The starting design is a 70-residue minibinder set against a MEKHLA domain-containing protein from an unclassified Endozoicomonas. Its second strand pairs with a target strand, its first helix lies across the neighboring sheet, and its first and third strands face a target helix.

Target: MISPQDPFLQQQGLLMANSYHTLRGQLLCGLPLNDSELGKKLYEHPSVILSHGTESDPVFCYGNLSAQSLFEMDWNTLTQMPSRHSAEQLNREERDRLLKIVSESGYIKNYSGIRVSSTGRRFLIEQAVVWNLYDEEDKYRGQAAKFNDWTFL

Starting binder: GYVRVEERVDEARFERRRAAVREALLRVEDEPGIRFSVEFFQVDEDSPLPFFVVLQGRGARPVIAEVLRQ

Predicted starting complex, target first:
Amino acid sequence: MISPQDPFLQQQGLLMANSYHTLRGQLLCGLPLNDSELGKKLYEHPSVILSHGTESDPVFCYGNLSAQSLFEMDWNTLTQMPSRHSAEQLNREERDRLLKIVSESGYIKNYSGIRVSSTGRRFLIEQAVVWNLYDEEDKYRGQAAKFNDWTFL
Amino acid sequence: GYVRVEERVDEARFERRRAAVREALLRVEDEPGIRFSVEFFQVDEDSPLPFFVVLQGRGARPVIAEVLRQ
């Protein structure tokens, strides 16, 4: 179990929040970019926040407490799961098309899709934002998603 | 069946279609032979953007026809 004060949460939180601000001109969850507790506040935020790395079959590297609760997984399980396992399957062509659009646009909003928890519970996420992560050298570091609306199916 | 819809819509129509998809999914109640994969999104804050919906399974066509009437 990761501690809310773990340095990774601040490091990843800054990556997500700075990228969000650069791409959208808005503060992620309304939090100032210089907040020394940004990582903890994102981790404990009621919105679901997830991110994955740059592997060809990306694996989650972050999920806040709300994500862990909704997907019914602890941190260790969630951060070992390929991101494609959280979704009902689209065919390969449609998934590749979606990934290309996000990659080229930098972000998307009003995203909706069906997700599945570890116990098989299906839910429709709504009004999600998905955005690319770039570090200080503009190197691509993966993608993040944030949403606070879902409907169990 | 397999149905894919791509079209550019304004924000008001996007919202109506999003709501219609949500209501349709709740009505099917896991009936045998009806399954959905659904994705839709908007790329830009201020412009009409592609509305993408992918539905698959037996019964998908009547559902998408209702959604597109919005």

Every structure here is computed, and every binding verdict is a prediction from the modeled interface, not a measurement. Substitutions are always in the binder, and each variant is compared with the template, the best design so far.

## Variant 1

What does E6R+F40W do, in strands 1 and 2?

Prediction: The pair is neutral. Binder position 6 trades a salt bridge with target R97 for one with E94, but now sits near R97's like charge. W40 keeps the backbone pairing with target S112 and adds packing on L124, while binder Y2 and V54 lose contacts with E94. Gains and losses may cancel.

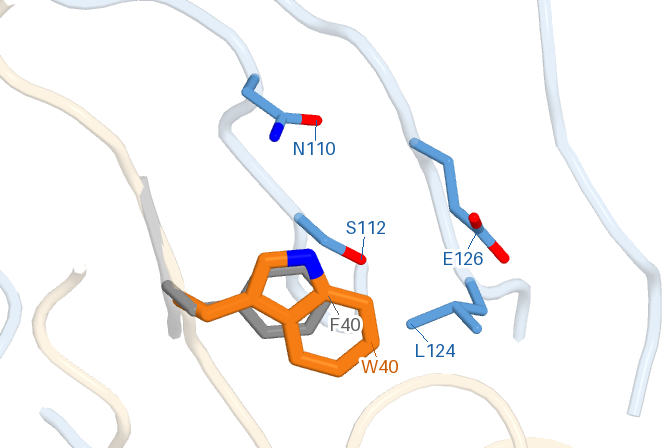
F40W near target N110, S112, L124 and E126, with the old side chain gray, the new one orange and target residues blue. Only one of the repeated predictions is pictured each time, with dashes for its possible hydrogen bonds; the text goes by what most predictions agree on, which may be fewer bonds.

## Variant 2

How does V38I+E39K fare in strand 2?

Prediction: Binding is much less likely, and the model finds no reliable placement. Binder V38 only grazes the target, whereas E39 packs against target L90 and Y111 and hydrogen-bonds to Y111. The charge reversal is the likelier cause, though it is not isolated.

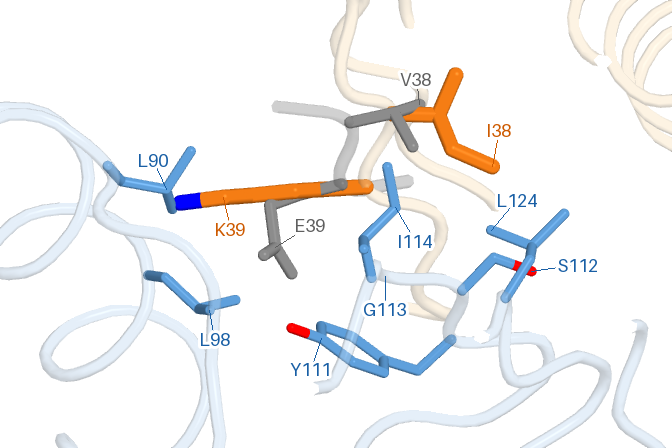
V38I+E39K laid onto the template's pose, near target L90, Y111, S112 and I114.

## Variant 3

What follows from F14T in helix 1?

Prediction: It is deleterious, leaving the pose uncertain. Binder F14 merely brushes target N110, so contacts explain little. Threonine's poor fit to helices may matter.

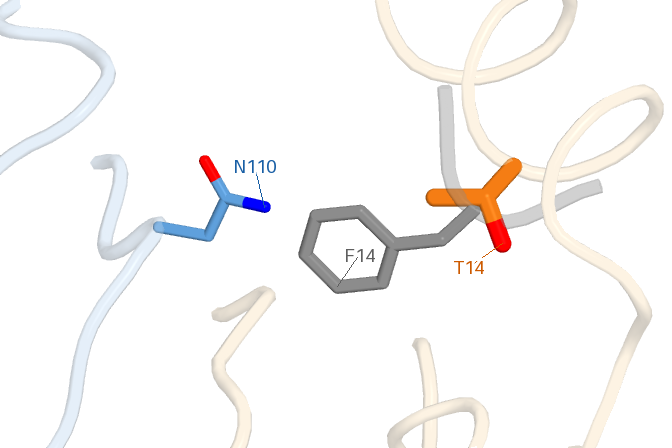
F14T beside target N110.

## Variant 4

And V43I, in the loop after strand 2?

Prediction: The effect is neutral. The extra carbon turns a glancing contact into packing on target I101, apparently too little to matter.

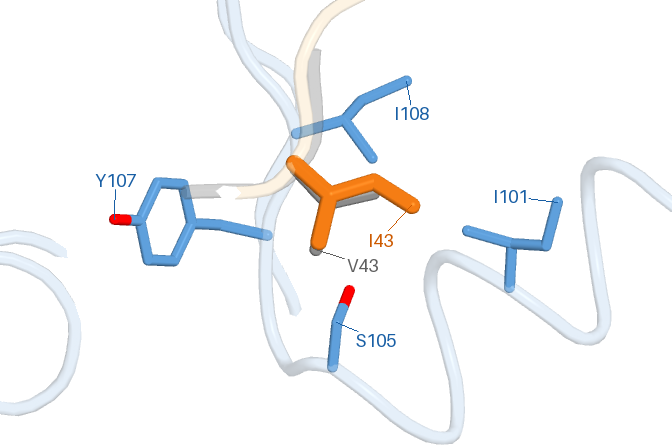
V43I near target I101, S105, Y107 and I108.

## Variant 5

What about F40E+F52L, in strands 2 and 3?

Prediction: This is strongly deleterious, with no dependable pose. Binder F40 pairs with and packs on target S112, while F52 hardly reaches R97. Removing two aromatic rings could weaken the binder's sheet as well as the interface.

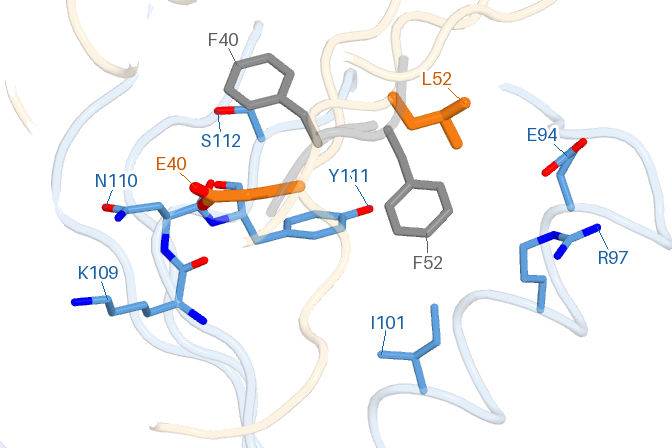
F40E+F52L laid onto the template's pose, near target R97, Y111 and S112.

## Variant 6

Does V54M in strand 3 change anything?

Prediction: Binding is about as likely as before. Methionine rests on target L90 and E94 just as valine does, so its length finds no new partner.

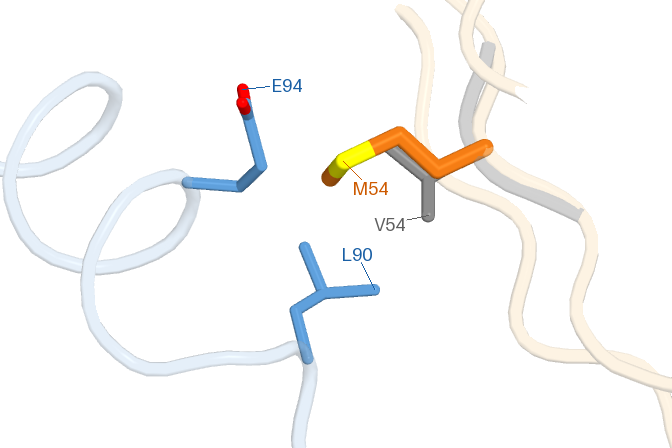
V54M beside target L90 and E94.

## Variant 7

What happens with F41W+Q42E in strand 2?

Prediction: The pair is strongly beneficial. Binder W41 keeps packing on target I101, I108 and Y111, though L98 drops away in this model. E42 retains the backbone pairing with target K109 and the hydrogen bond to N110, and binder L25 and L26 gain packing on L153.

The larger ring may fill the hydrophobic patch better, and an acid should suit K109, but neither substitution is tested alone. This variant becomes the template.

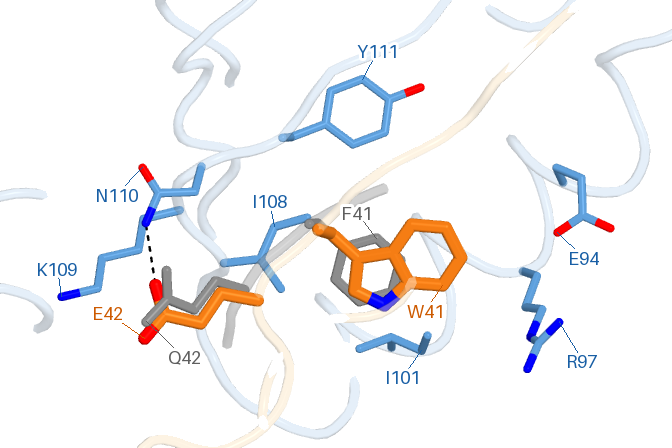
F41W+Q42E near target I101, I108, K109, N110 and Y111.

## Variant 8

How does E29W+E39R fare, in helix 1 and strand 2?

Prediction: The variant is far less likely to bind, and its placement is unresolved. In the template, binder E29 forms a salt bridge with target R122, and E39 with R115. Both acids are removed, so either loss could be responsible.

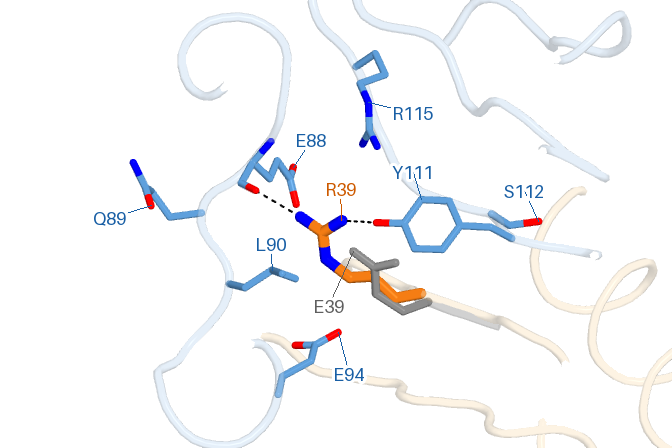
E39R near target E94, Y111 and R115.

## Variant 9

What does E29D+F51Y do, in helix 1 and strand 3?

Prediction: It is markedly deleterious. Binder D29 still bridges to target R122 and touches L153, and Y51, like phenylalanine, only skims N110. Binder R35 moves away from R122, but these small changes do not explain the drop.

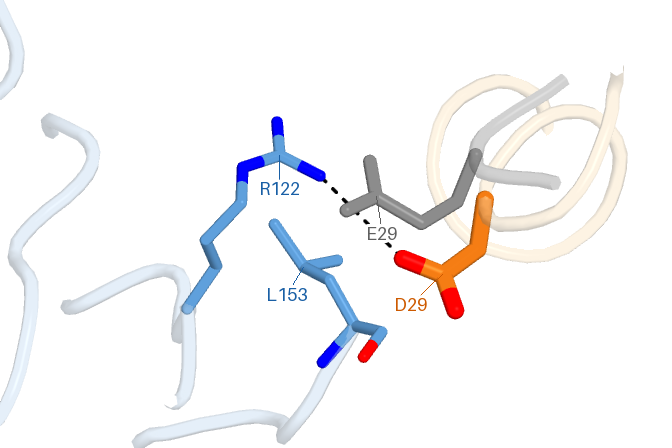
E29D beside target R122 and L153.

## Variant 10

What comes of R4H+S37W, in strands 1 and 2?

Prediction: Binding becomes much less likely. Binder H4 loses arginine's salt bridge to target E94. W37 gives up serine's hydrogen bond to target N91 and finds no lasting partner. Either lost polar link could account for the result.

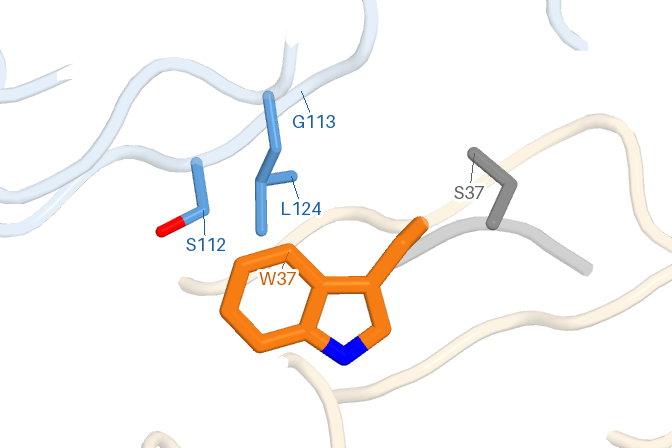
S37W near target S112, G113 and L124, with the old binder laid onto the new pose.

## Variant 11

And R18A, in helix 1?

Prediction: The substitution is strongly deleterious. Binder R18 only lightly touches target S112, E126 and Q127 here, and alanine makes no stable contact. The drop exceeds what those contacts suggest; losing a positive charge near E126 may contribute.

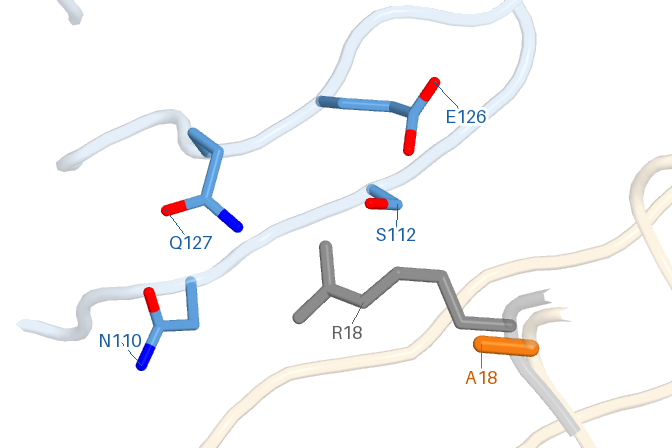
R18A near target S112, E126 and Q127.

## Variant 12

What does Q56Y do in strand 3?

Prediction: The variant is much more likely to bind. Glutamine packs on target L90 and hydrogen-bonds to its backbone. Tyrosine spreads across L90, N91 and E94 and hydrogen-bonds to N91, so a broad ring with a polar tip seems to suit this helix surface.

Elsewhere, binder E42 gains a salt bridge to target K109, while E6 loses its bridge to R97. Q56Y is carried into the template.

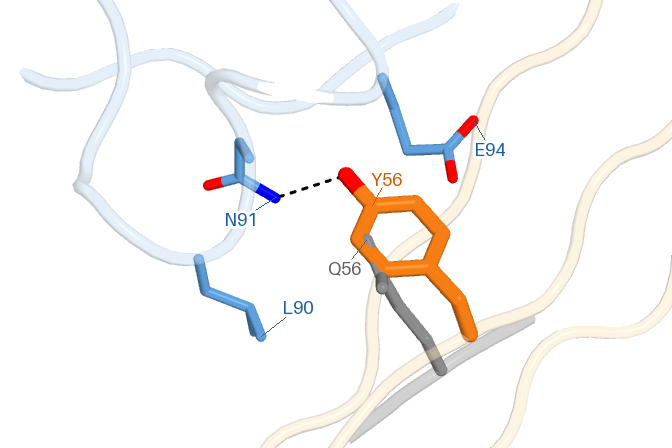
Q56Y beside target L90, N91 and E94.

## Variant 13

How does R18L fare in helix 1?

Prediction: It is sharply deleterious. In this template, binder R18 forms a salt bridge with target E126, whereas leucine only grazes L124. Together with R18A, this suggests that hydrophobic bulk cannot replace arginine's charge and reach.

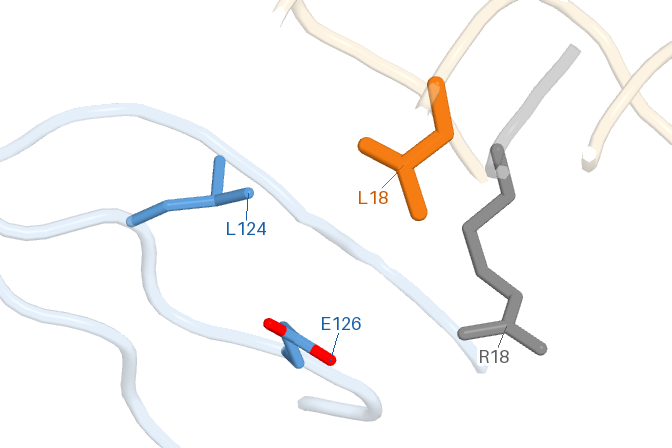
R18L near target L124 and E126.

## Variant 14

What about E39K+F40W in strand 2?

Prediction: Binding is far less likely. Binder K39 forms a salt bridge with target E94 and a hydrogen bond to Q89's backbone, but leaves Y111. W40 keeps its pairing with target S112. Since F40W appeared in a neutral pair earlier, suspicion falls on K39, despite its new bonds.

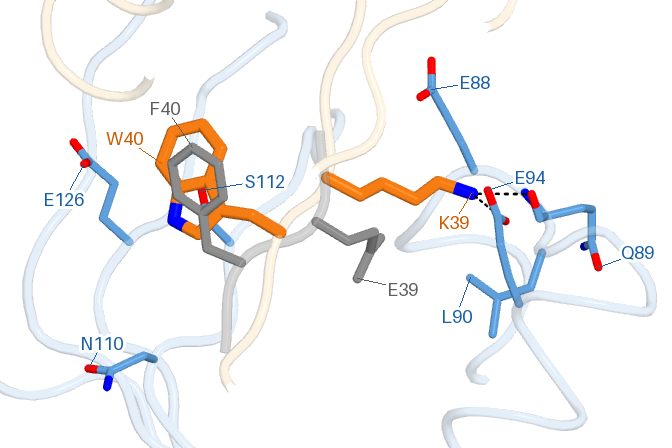
E39K+F40W near target Q89, L90, E94, S112 and E126.

## Variant 15

What follows from E39Y alone?

Prediction: The effect is strongly deleterious. Tyrosine packs on target L90 and Y111 but loses the hydrogen bond to Y111. The binder shifts, and its E29 loses the salt bridge to target R122. Ring packing seems a poor replacement for the acid.

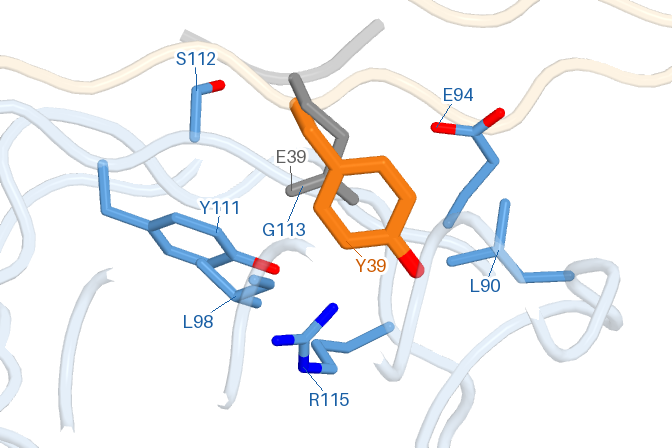
E39Y near target L90, E94, Y111 and R115.

## Variant 16

Does R35K in strand 2 matter?

Prediction: It is neutral. Lysine keeps the charge but makes less contact with target L90, suggesting that arginine's packing there contributes little.

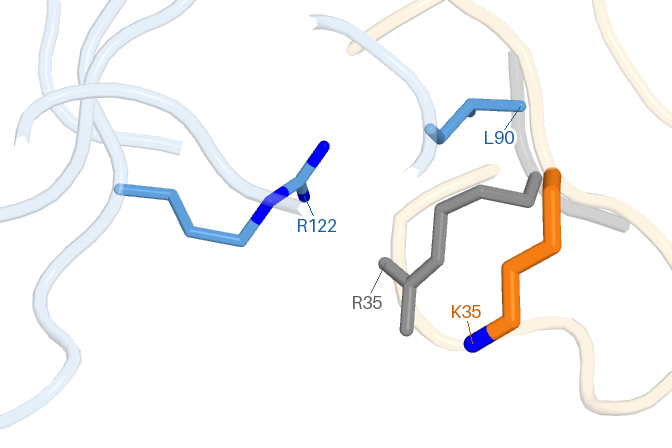
R35K near target L90 and R122.

## Variant 17

How does F36Y+V54S fare, in strands 2 and 3?

Prediction: The pair is highly deleterious. Before and after, binder position 36 scarcely meets target I114 and R122, and position 54 scarcely meets E94. Binder D44 loses its hold on target Y107. The direct contacts offer no explanation, though added polarity might disturb the binder's own packing.

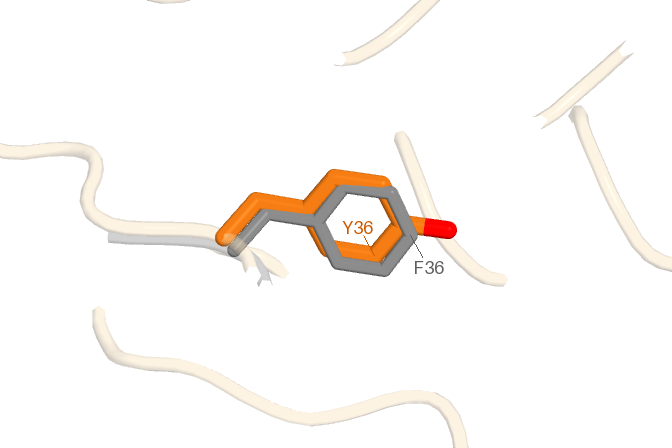
F36Y, with no target residue close enough to draw.

## Variant 18

What does E39I do?

Prediction: Binding is much less likely, with no trustworthy pose. Isoleucine suits strands, but its side chain has neither a charge nor a way to hydrogen-bond to target Y111, which probably matters more.

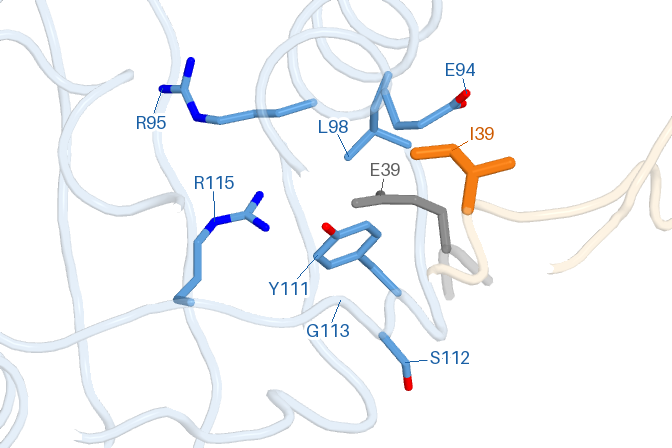
E39I laid onto the template's pose, near target E94, Y111 and R115.

## Variant 19

And E39D?

Prediction: This substitution is neutral. Aspartate keeps both the packing and the hydrogen bond with target Y111, although it lies near the like charge of E94. The carboxylate appears more important than side-chain length.

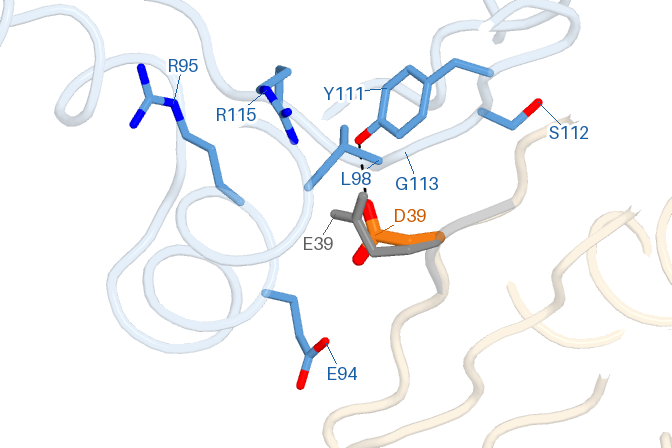
E39D near target E94, Y111 and R115.

## The final design

The best design is variant 12, carrying F41W+Q42E+Q56Y. Its interface is modeled with confidence, and it is predicted to be far more likely to bind than the starting design.

Final binder: GYVRVEERVDEARFERRRAAVREALLRVEDEPGIRFSVEFWEVDEDSPLPFFVVLYGRGARPVIAEVLRQ

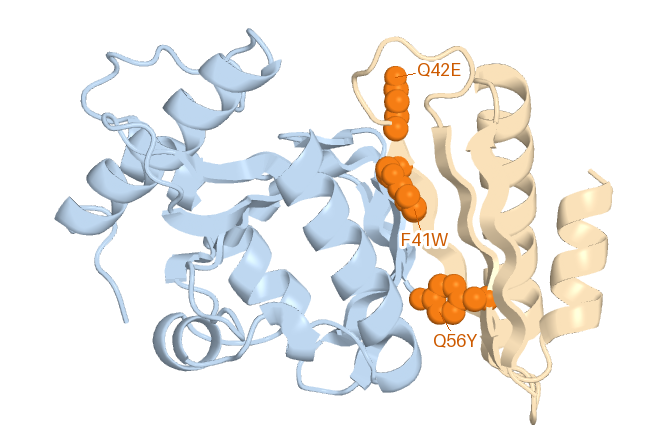
The final complex, with the target pale blue, the binder pale orange and side chains that differ from the start as orange spheres.

## What this target wants

The predictions favor a binder strand whose positions 40 and 42 pair with the backbone of target S112 and K109. Along it, they favor an acid at 39 to hydrogen-bond to target Y111, and an aromatic at 40. Tryptophan at 41, against target L98, I101, I108 and Y111, and glutamate at 42, beside K109, are favored as a pair.

On either side, they favor binder Y56 over target L90, N91 and E94, and R18 facing E126. The best model also keeps binder L25 and L26 on the target's hydrophobic I114, L124 and L153, with polar links from binder R4 to E94, R22 to E126, E29 to R122 and S37 to N91. These are not tested individually.

The predictions argue against basic or hydrophobic residues at binder position 39, alanine or leucine at 18, and threonine at 14. Conservative changes at 35 and 43, or methionine at 54, make little difference. Positions that hardly touch the target still call for caution, since several variants changing them are predicted to be deleterious.